The target is a SpoIIAA-like protein from Alphaproteobacteria.

Target sequence: MFEILAESTPDILAIRISGKLDKSDYDRLHPWLDQRLHEQPRPAMLIVMEDFRGWDSLGAVVEDIKLDMAHHDDLRRIAMVGDQAWQKWMAMIAVPFVSAEIRYFDANEIDLARIWLRGSGNGNG

Starting binder sequence: HTEEEDLRRFDELTRRMAEILERYSEDAARELREKAAEFRRVFRRAFRREGHEMLRALLAMVALYFAVHLGSERALAELMRLITQ

Folding the sequences together gives this model.
């Protein structure tokens, strides 16, 4: 399941993924992301993984790879918020696909993820 | 030829991944072998944009897909060690 979060803005996109992603999820995600990137260059992105259990098929994996390659240089930062230990690998694997800075956060750190995506630390930072 | 060398490496790594997967599930190994041609085409497209770092990333995604399906952190570790050699 792919869902656009209500907190999503043109500058900081926000989605939730849950369960197993399938091709129909990517059929909705591809045009949505294309449109957002056409309207605003290099936004940040929050990806919240809530009971995310991977992909339903290798075909869905292919669609994810196509999406990542299509937008290799289109994002400035990606925060991945996970609730299961294996999900940390998502952040590590994504690094070569994208030029964005990528960080993984545990579910209880989602507010830190939001702060980091704004890129506004403090001068101490 | 750089593209051809990377395609041969892709084919070798895909075969070795299927051999590892076969120890966990014959169905997983068969699925990888059946989809290898499709992934090869995706890799060729990716290679034209940027080099062999995409090889490892693509195969790492495949490794993660199978490790999650198998529910096996050990499978993930073995596949990732192979890919990052």
């Amino acid at each position: 399941m792919f869902e656009i979060l209500a907190e999503s803005t043109p500058d900081i996109l926000a989605i939730r993924i849950s369960g197993k992603l399938d091709k129909s999820d990517y059929d909705r995600l591809h045009p949505w992301l294309d449109q957002r990137l056409h309207e605003q260059p290099r936004p940040a992105m929050l990806i919240v993984m809530e009971d995310f259990r991977g992909w339903d098929s290798l075909g869905a994996v292919v669609e994810d790879i196509k999406l990542d390659m299509a937008h290799h240089d289109d994002l400035r930062r990606i925060a991945m918020v996970g609730d299961q230990a294996w999900q940390k690998w998502m952040a590590m694997i994504a690094v070569p696909f994208v030029s964005a800075e990528i960080r993984y956060f545990d579910a209880n750190e989602i507010d830190l993820a939001r702060i980091w995506l704004r890129g506004s630390g403090n001068g101490n930072g | 030829h750089t593209e051809e060398e990377d395609l041969r490496r892709f084919d070798e790594l895909t075969r070795r991944m299927a051999e590892i997967l076969e120890r966990y599930s014959e169905d997983a190994a068969r699925e990888l072998r059946e989809k290898a041609a499709e992934f090869r085409r995706v890799f060729r497209r990716a290679f034209r944009r940027e080099g062999h770092e995409m090889l490892r990333a693509l195969l790492a995604m495949v490794a993660l897909y199978f490790a999650v399906h198998l529910g096996s952190e050990r499978a993930l570790a073995e596949l990732m060690r192979l890919i990052t050699q």

Every structure and binding outcome described here is a computational prediction, not a measurement.

Do L64->I and V68->P, both in the binder's third helix, make it stick better to the target? No, predicted binding gets worse. L64 lies against the target's W55, W86, W89, M90 and I93, whereas isoleucine keeps only W55 and I93. P68 still meets the target's R53 and W86, but proline may distort the helix, and contacts with target V62, P96 and F97 are lost elsewhere. The starting design stays.

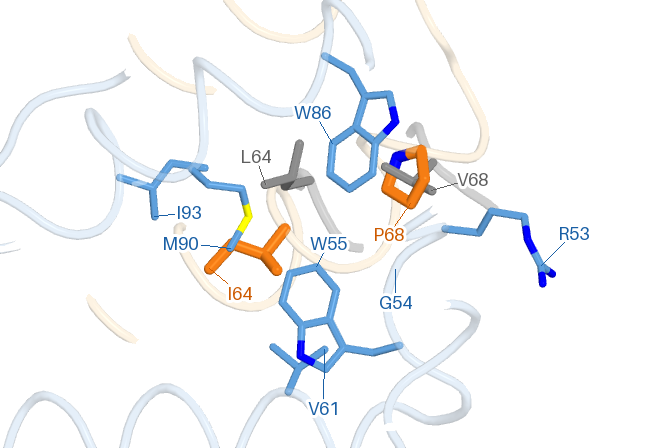
L64->I and V68->P near target R53, W55, W86 and I93, with old side chains gray, new ones orange and target residues blue. Each close-up shows one of several predicted models, with close polar atoms joined by dashes; some don't hold up in repeat predictions, and the text doesn't count them.

How should a variant with L32->Y, F39->K, R49->D and A57->G rank against the best design so far? Far below it in predicted binding, with no reliable placement on the target. Before the change, F39 covers target L58 and V62, R49 hydrogen-bonds to the backbone of target M69, and A57 rests on target P96 and F97. A charge on a hydrophobic patch, a charge reversal and a helix-loosening glycine could each do harm, but this step cannot separate them.

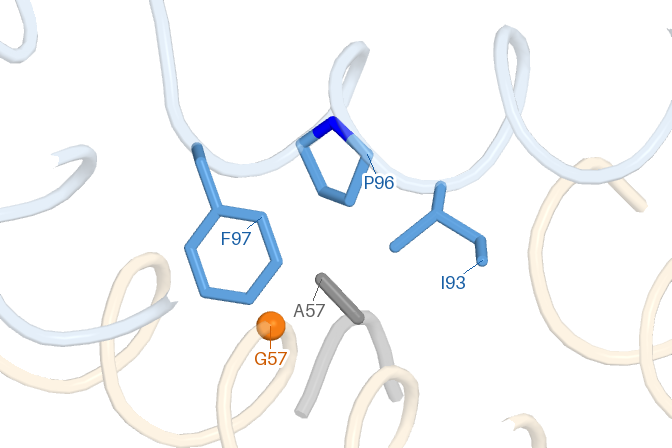
A57->G beside target I93, P96 and F97.

What's the verdict on E31->K, in the second helix? Strongly unfavourable: predicted binding is much weaker, and the model finds no convincing complex. E31 lies against the target's L58, and that modest contact does not explain so large a loss. The new positive charge, one turn from the binder's own K35, may be poorly tolerated.

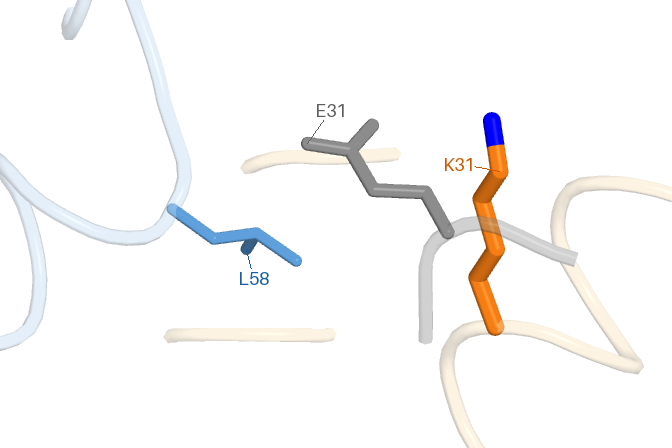
E31->K next to target L58.

Could E38->M, A57->Q, Y65->F and L76->M together weaken the interaction? Yes, they are predicted to weaken it greatly, leaving the binding arrangement uncertain. The binder's Y65 originally nestles among target W55, S57, L58 and V61, while L76 meets target W89 and E38 only grazes target V62. Glutamine may be too large for the spot A57 fills against target P96 and F97, or the tyrosine hydroxyl may matter, but no single mutation can be blamed.

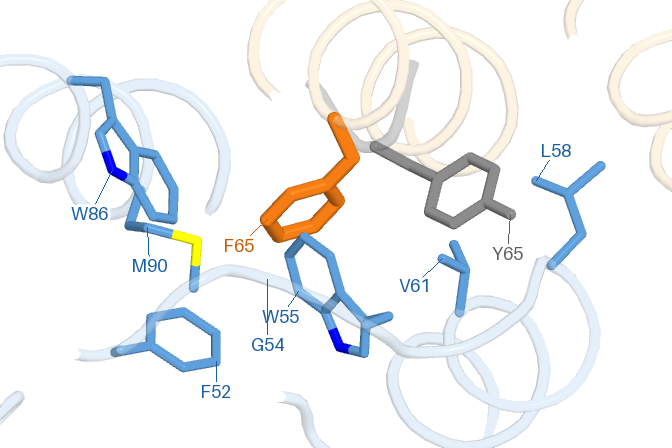
Y65->F near target W55, L58 and V61, with the variant overlaid on the earlier design's pose.

Does L32->R make the association less stable? Yes, much less stable in the prediction, which yields no trustworthy docking. The binder's L32 only brushes the target's L58, so little direct contact is at stake. This second-helix leucine may instead support the binder's own fold, a role that arginine would fill badly.

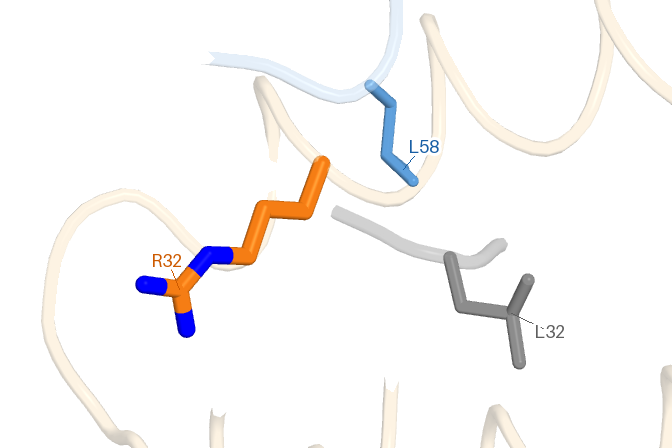
L32->R near target L58, with the variant overlaid on the earlier design's pose.

Tighter or looser binding after R49->F and V68->D? Far looser, the model predicts, and it cannot position the binder with confidence. Phenylalanine cannot make the side-chain hydrogen bond that R49 offers the backbone of target M69. Aspartate might seem suited to the target's R53, but V68 also lies against target W86, where a charge could be costly. Either mutation may be responsible, and the starting design remains the best so far.

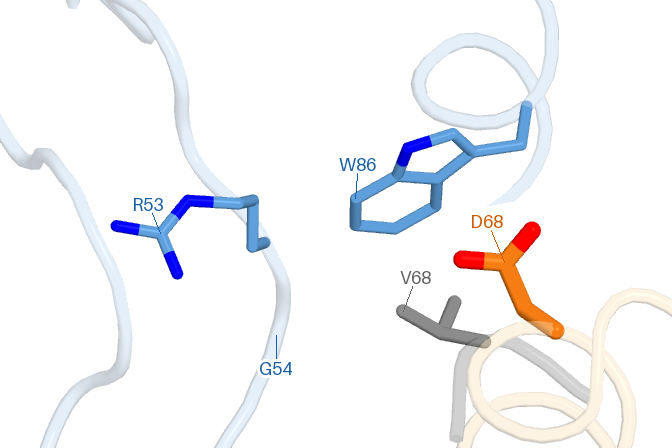
V68->D near target R53, G54 and W86, with the variant overlaid on the earlier design's pose.

Does E31->I help the binder hold on to the target? No, predicted binding stays roughly where it is, and the mutation is not kept. Isoleucine makes only glancing contact with target L58, and the binder's M61 loses touch with target D64. Glutamate is apparently dispensable here, which suggests that the trouble with E31->K comes from adding lysine more than from removing the acid.

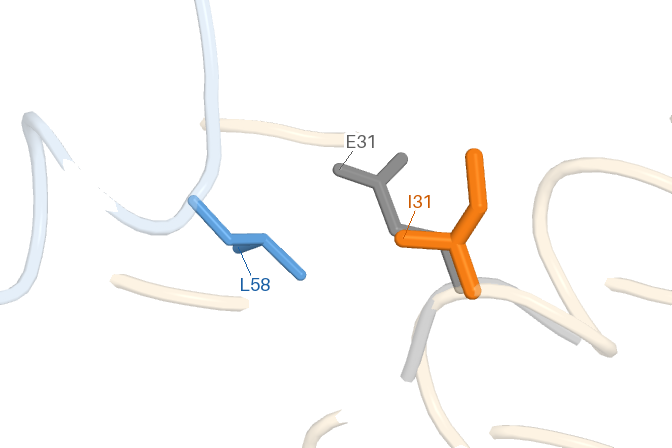
E31->I next to target L58.

Where should E50->S, at the end of the second helix, rank against the best design so far? Above it in predicted binding, so S50 is carried forward. Neither residue touches the target consistently. Elsewhere, the binder's E31 gains a hydrogen bond to the backbone of target L58, and its M61 loses contact with target D64. The benefit seems indirect, perhaps from removing a negative charge facing an acidic target or from easing the turn between helices.

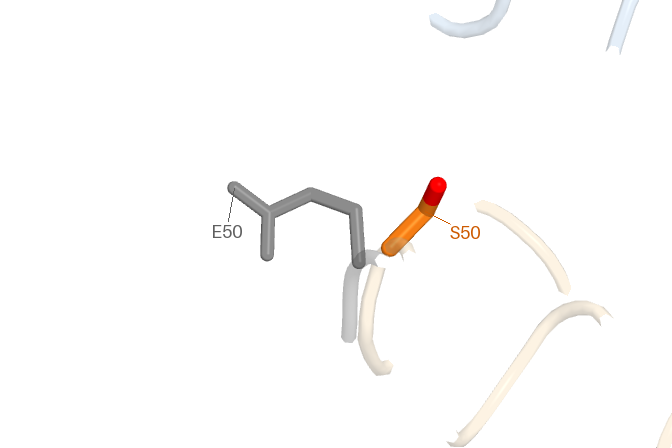
E50->S, with no target residue close enough to be drawn.

What's the verdict on E31->M, A46->N, L58->F and L64->F? Very unfavourable, with far weaker predicted binding and no dependable model of the complex. Methionine cannot keep E31's hydrogen bond, and asparagine puts a polar group where A46 meets target M69. The binder's L58 sits against target I65 and F97, and its L64 against target W55, W86, M90 and I93. Two added rings could crowd this surface, though the cause is unresolved.

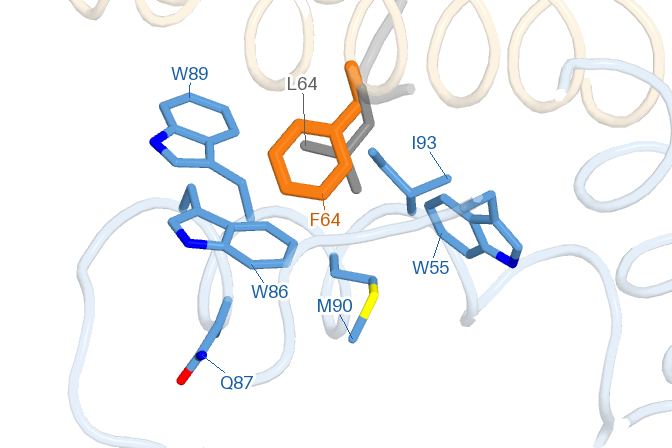
L64->F among target W55, W86, W89, M90 and I93.

Could F39->K with M80->F weaken the interaction? Yes, severely according to the prediction, which no longer settles on a credible binding mode. F39 covers target L58, V61 and V62, and M80, in the fourth helix, lies on target W89. Both variants containing K39 fare very badly, consistent with a charge being unwelcome on this nonpolar patch, though neither tests it alone.

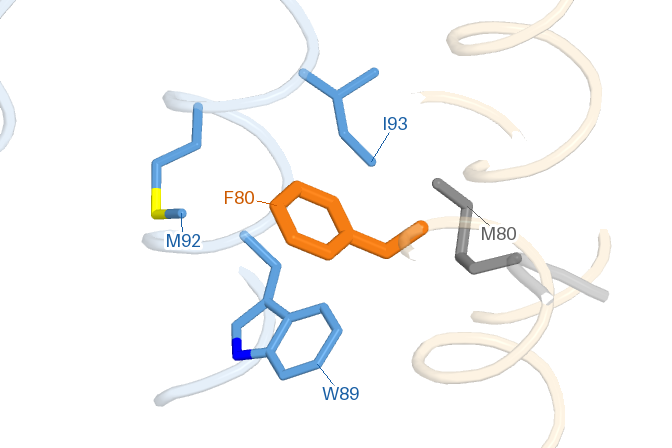
M80->F near target W89, M92 and I93.

Do A60->Y and L64->M destabilize the association? Yes, it is predicted to become less stable. Y60 reaches only target I93, as alanine already does. M64 keeps target W86 and I93, gains W89 and gives up W55 and M90. The binder's L76 also leaves target W89, and its V62 leaves target L58. The bulky tyrosine may be shifting the fit without adding a partner. The E50->S design remains the best so far.

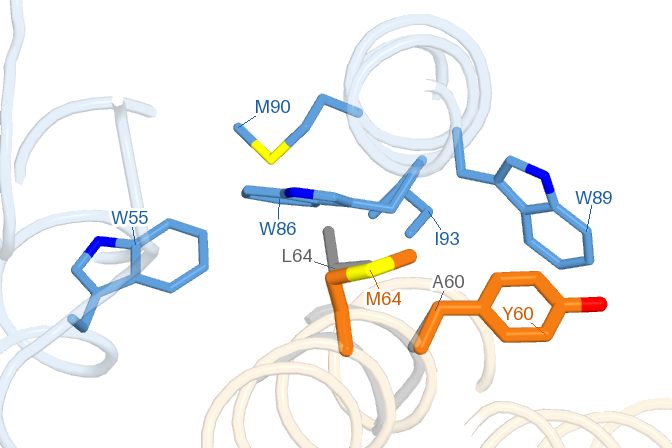
L64->M and A60->Y near target W55, W86, W89, M90 and I93.

Tighter or looser after M61->Y and L64->I? Neither, really, in the prediction, so the pair is set aside. Y61, in the third helix, retains methionine's contacts with target W55, V61, I93 and F97, adds I65, and hydrogen-bonds to target D64 and D68. Meanwhile position 64 trades target W55 and M90 for W89, and the binder's L76 loses W89. Gains and losses may cancel, but position 61 can evidently reach two target acids.

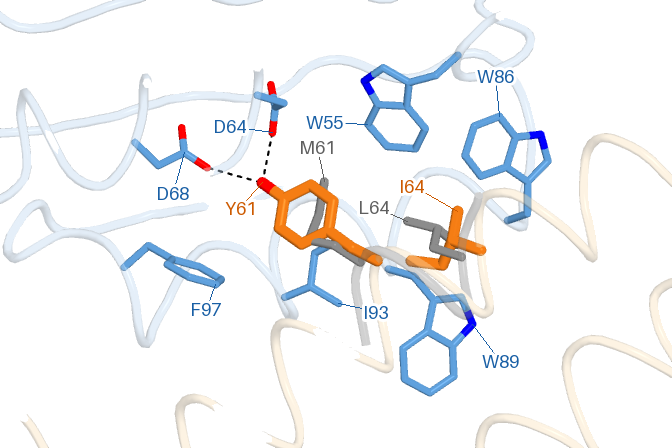
M61->Y and L64->I near target W55, D64, D68, W86, W89, I93 and F97.

Does E53->D, near the start of the third helix, make the binder stick better? No, computed binding is about the same, and E53 stays. Glutamate skims the target's P96, while the shorter aspartate rests against it more fully. The charge is unchanged, and this small extra contact seems to count for little.

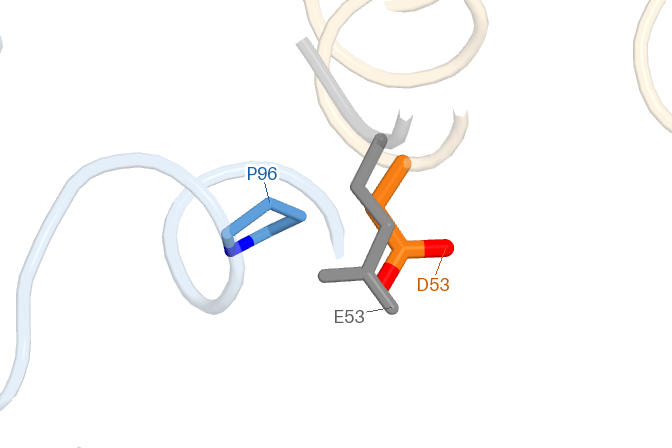
E53->D beside target P96.

How should E53->Q with L64->V rank against the best design so far? Level with it in predicted binding, so neither is adopted. Q53 grazes target P96 just as glutamate does. V64 keeps target W86 but loses W55, M90 and I93, while the binder's R45 picks up target M69. Position 64 appears to tolerate a smaller hydrophobic side chain despite the lost contacts.

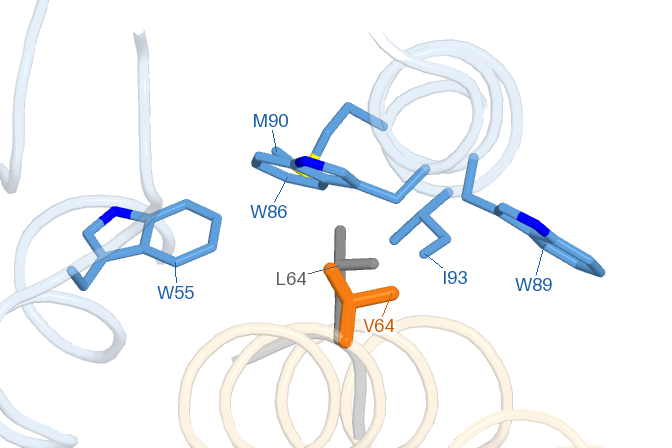
L64->V near target W55, W86, W89, M90 and I93.

What's the verdict on M61->K and A75->L? Highly favourable: predicted binding improves greatly, and both are carried forward. K61 keeps methionine's contacts with target W55, V61, I93 and F97, adds I65, and forms salt bridges with target D64 and D68. Lysine suits this site because its carbon chain can lie along nonpolar residues while its charged tip reaches the acids. Elsewhere, the binder's F39 gains target I65, while its V62 loses target L58 and its L64 loses target W55. L75, in the fourth helix, makes no lasting target contact. The salt bridges are the likeliest explanation, although L75 could help through the fold.

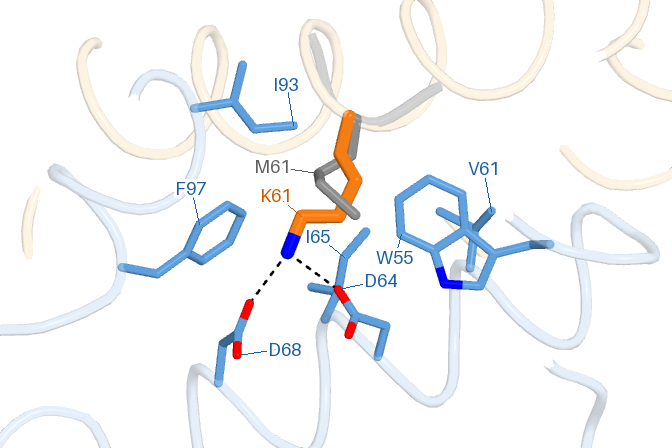
M61->K among target W55, V61, D64, I65, D68, I93 and F97.

Could F39->L, F47->W, R56->V and L58->F weaken the interaction? Unlikely; they are predicted to strengthen it, and all four are kept. F39 lies against target L58, V61, V62 and I65, whereas leucine only brushes L58 and V62. The binder's F58 meets target I65 as its leucine did, and positions 47 and 56 have no regular target contact before or after. The binder's S50 gains a hydrogen bond to the backbone of target P96, while its E38 loses target V62 and its K61 loses target W55. These contacts do not readily explain the gain, which may come from packing within the binder.

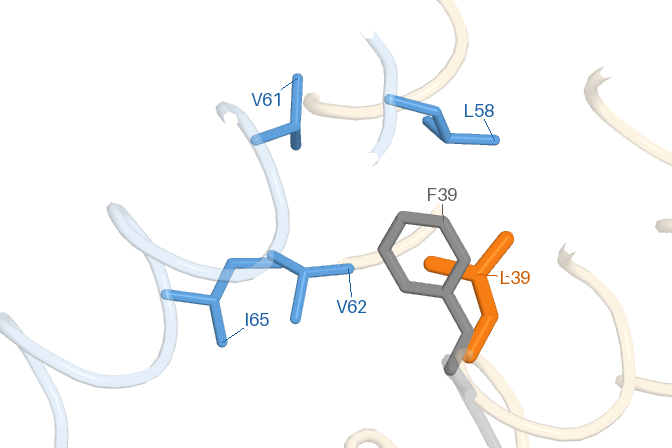
F39->L near target L58, V61, V62 and I65.

Do E38->K and L64->I make the association less stable? No, predicted stability is about the same, and they are not kept. K38 makes fuller contact with target V62 than glutamate does, but brings a positive charge near target K66, perhaps offsetting the benefit. I64 touches the same target residues as leucine: W86, W89 and M90. Elsewhere, target I93 gains the binder's A57 and loses its K61.

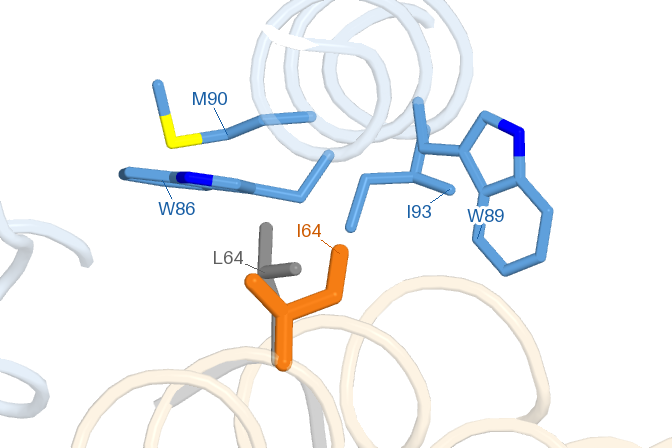
L64->I near target W86, W89, M90 and I93.

The best design overall carries F39->L, F47->W, E50->S, R56->V, L58->F, M61->K and A75->L. It is predicted to bind far better than the starting design, with a confidently modelled interface.

Final binder sequence: HTEEEDLRRFDELTRRMAEILERYSEDAARELREKAAELRRVFRRAWRRSGHEMLVAFLAKVALYFAVHLGSERLLAELMRLITQ

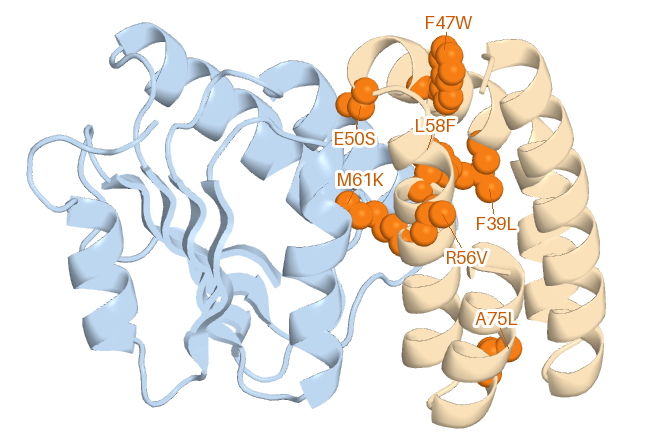
The whole final complex, with the target pale blue, the binder pale orange and the side chains that differ from the start as orange spheres.

For this target, the predictions favor a largely hydrophobic binder helix with one well-placed positive charge. Lysine at binder position 61 lies along target V61, I65, I93 and F97 and pairs with D64 and D68. Around it, the binder's M54 and small A57 cover target P96, F58 meets target I65, and Y65 fits among target W55, S57, L58 and V61. Position 64 suits an aliphatic residue facing target W86, with leucine, isoleucine and valine all tolerated in some combination. The binder's V68 also meets W86, and its L76 and M80 cover target W89.

At the edges, the favored design uses polar side chains: E31 and S50 hydrogen-bond to the target backbone at L58 and P96, R49 pairs with target D73, and H69 hydrogen-bonds to target K20. Binder position 53 accepts glutamate, aspartate or glutamine.

The predictions argue most clearly against lysine at binder position 31 and arginine at 32. With less certainty, since these are tested only in combinations, they also disfavor lysine at 39, proline or aspartate at 68, large rings at 60 or 64, and replacing R49 or A57.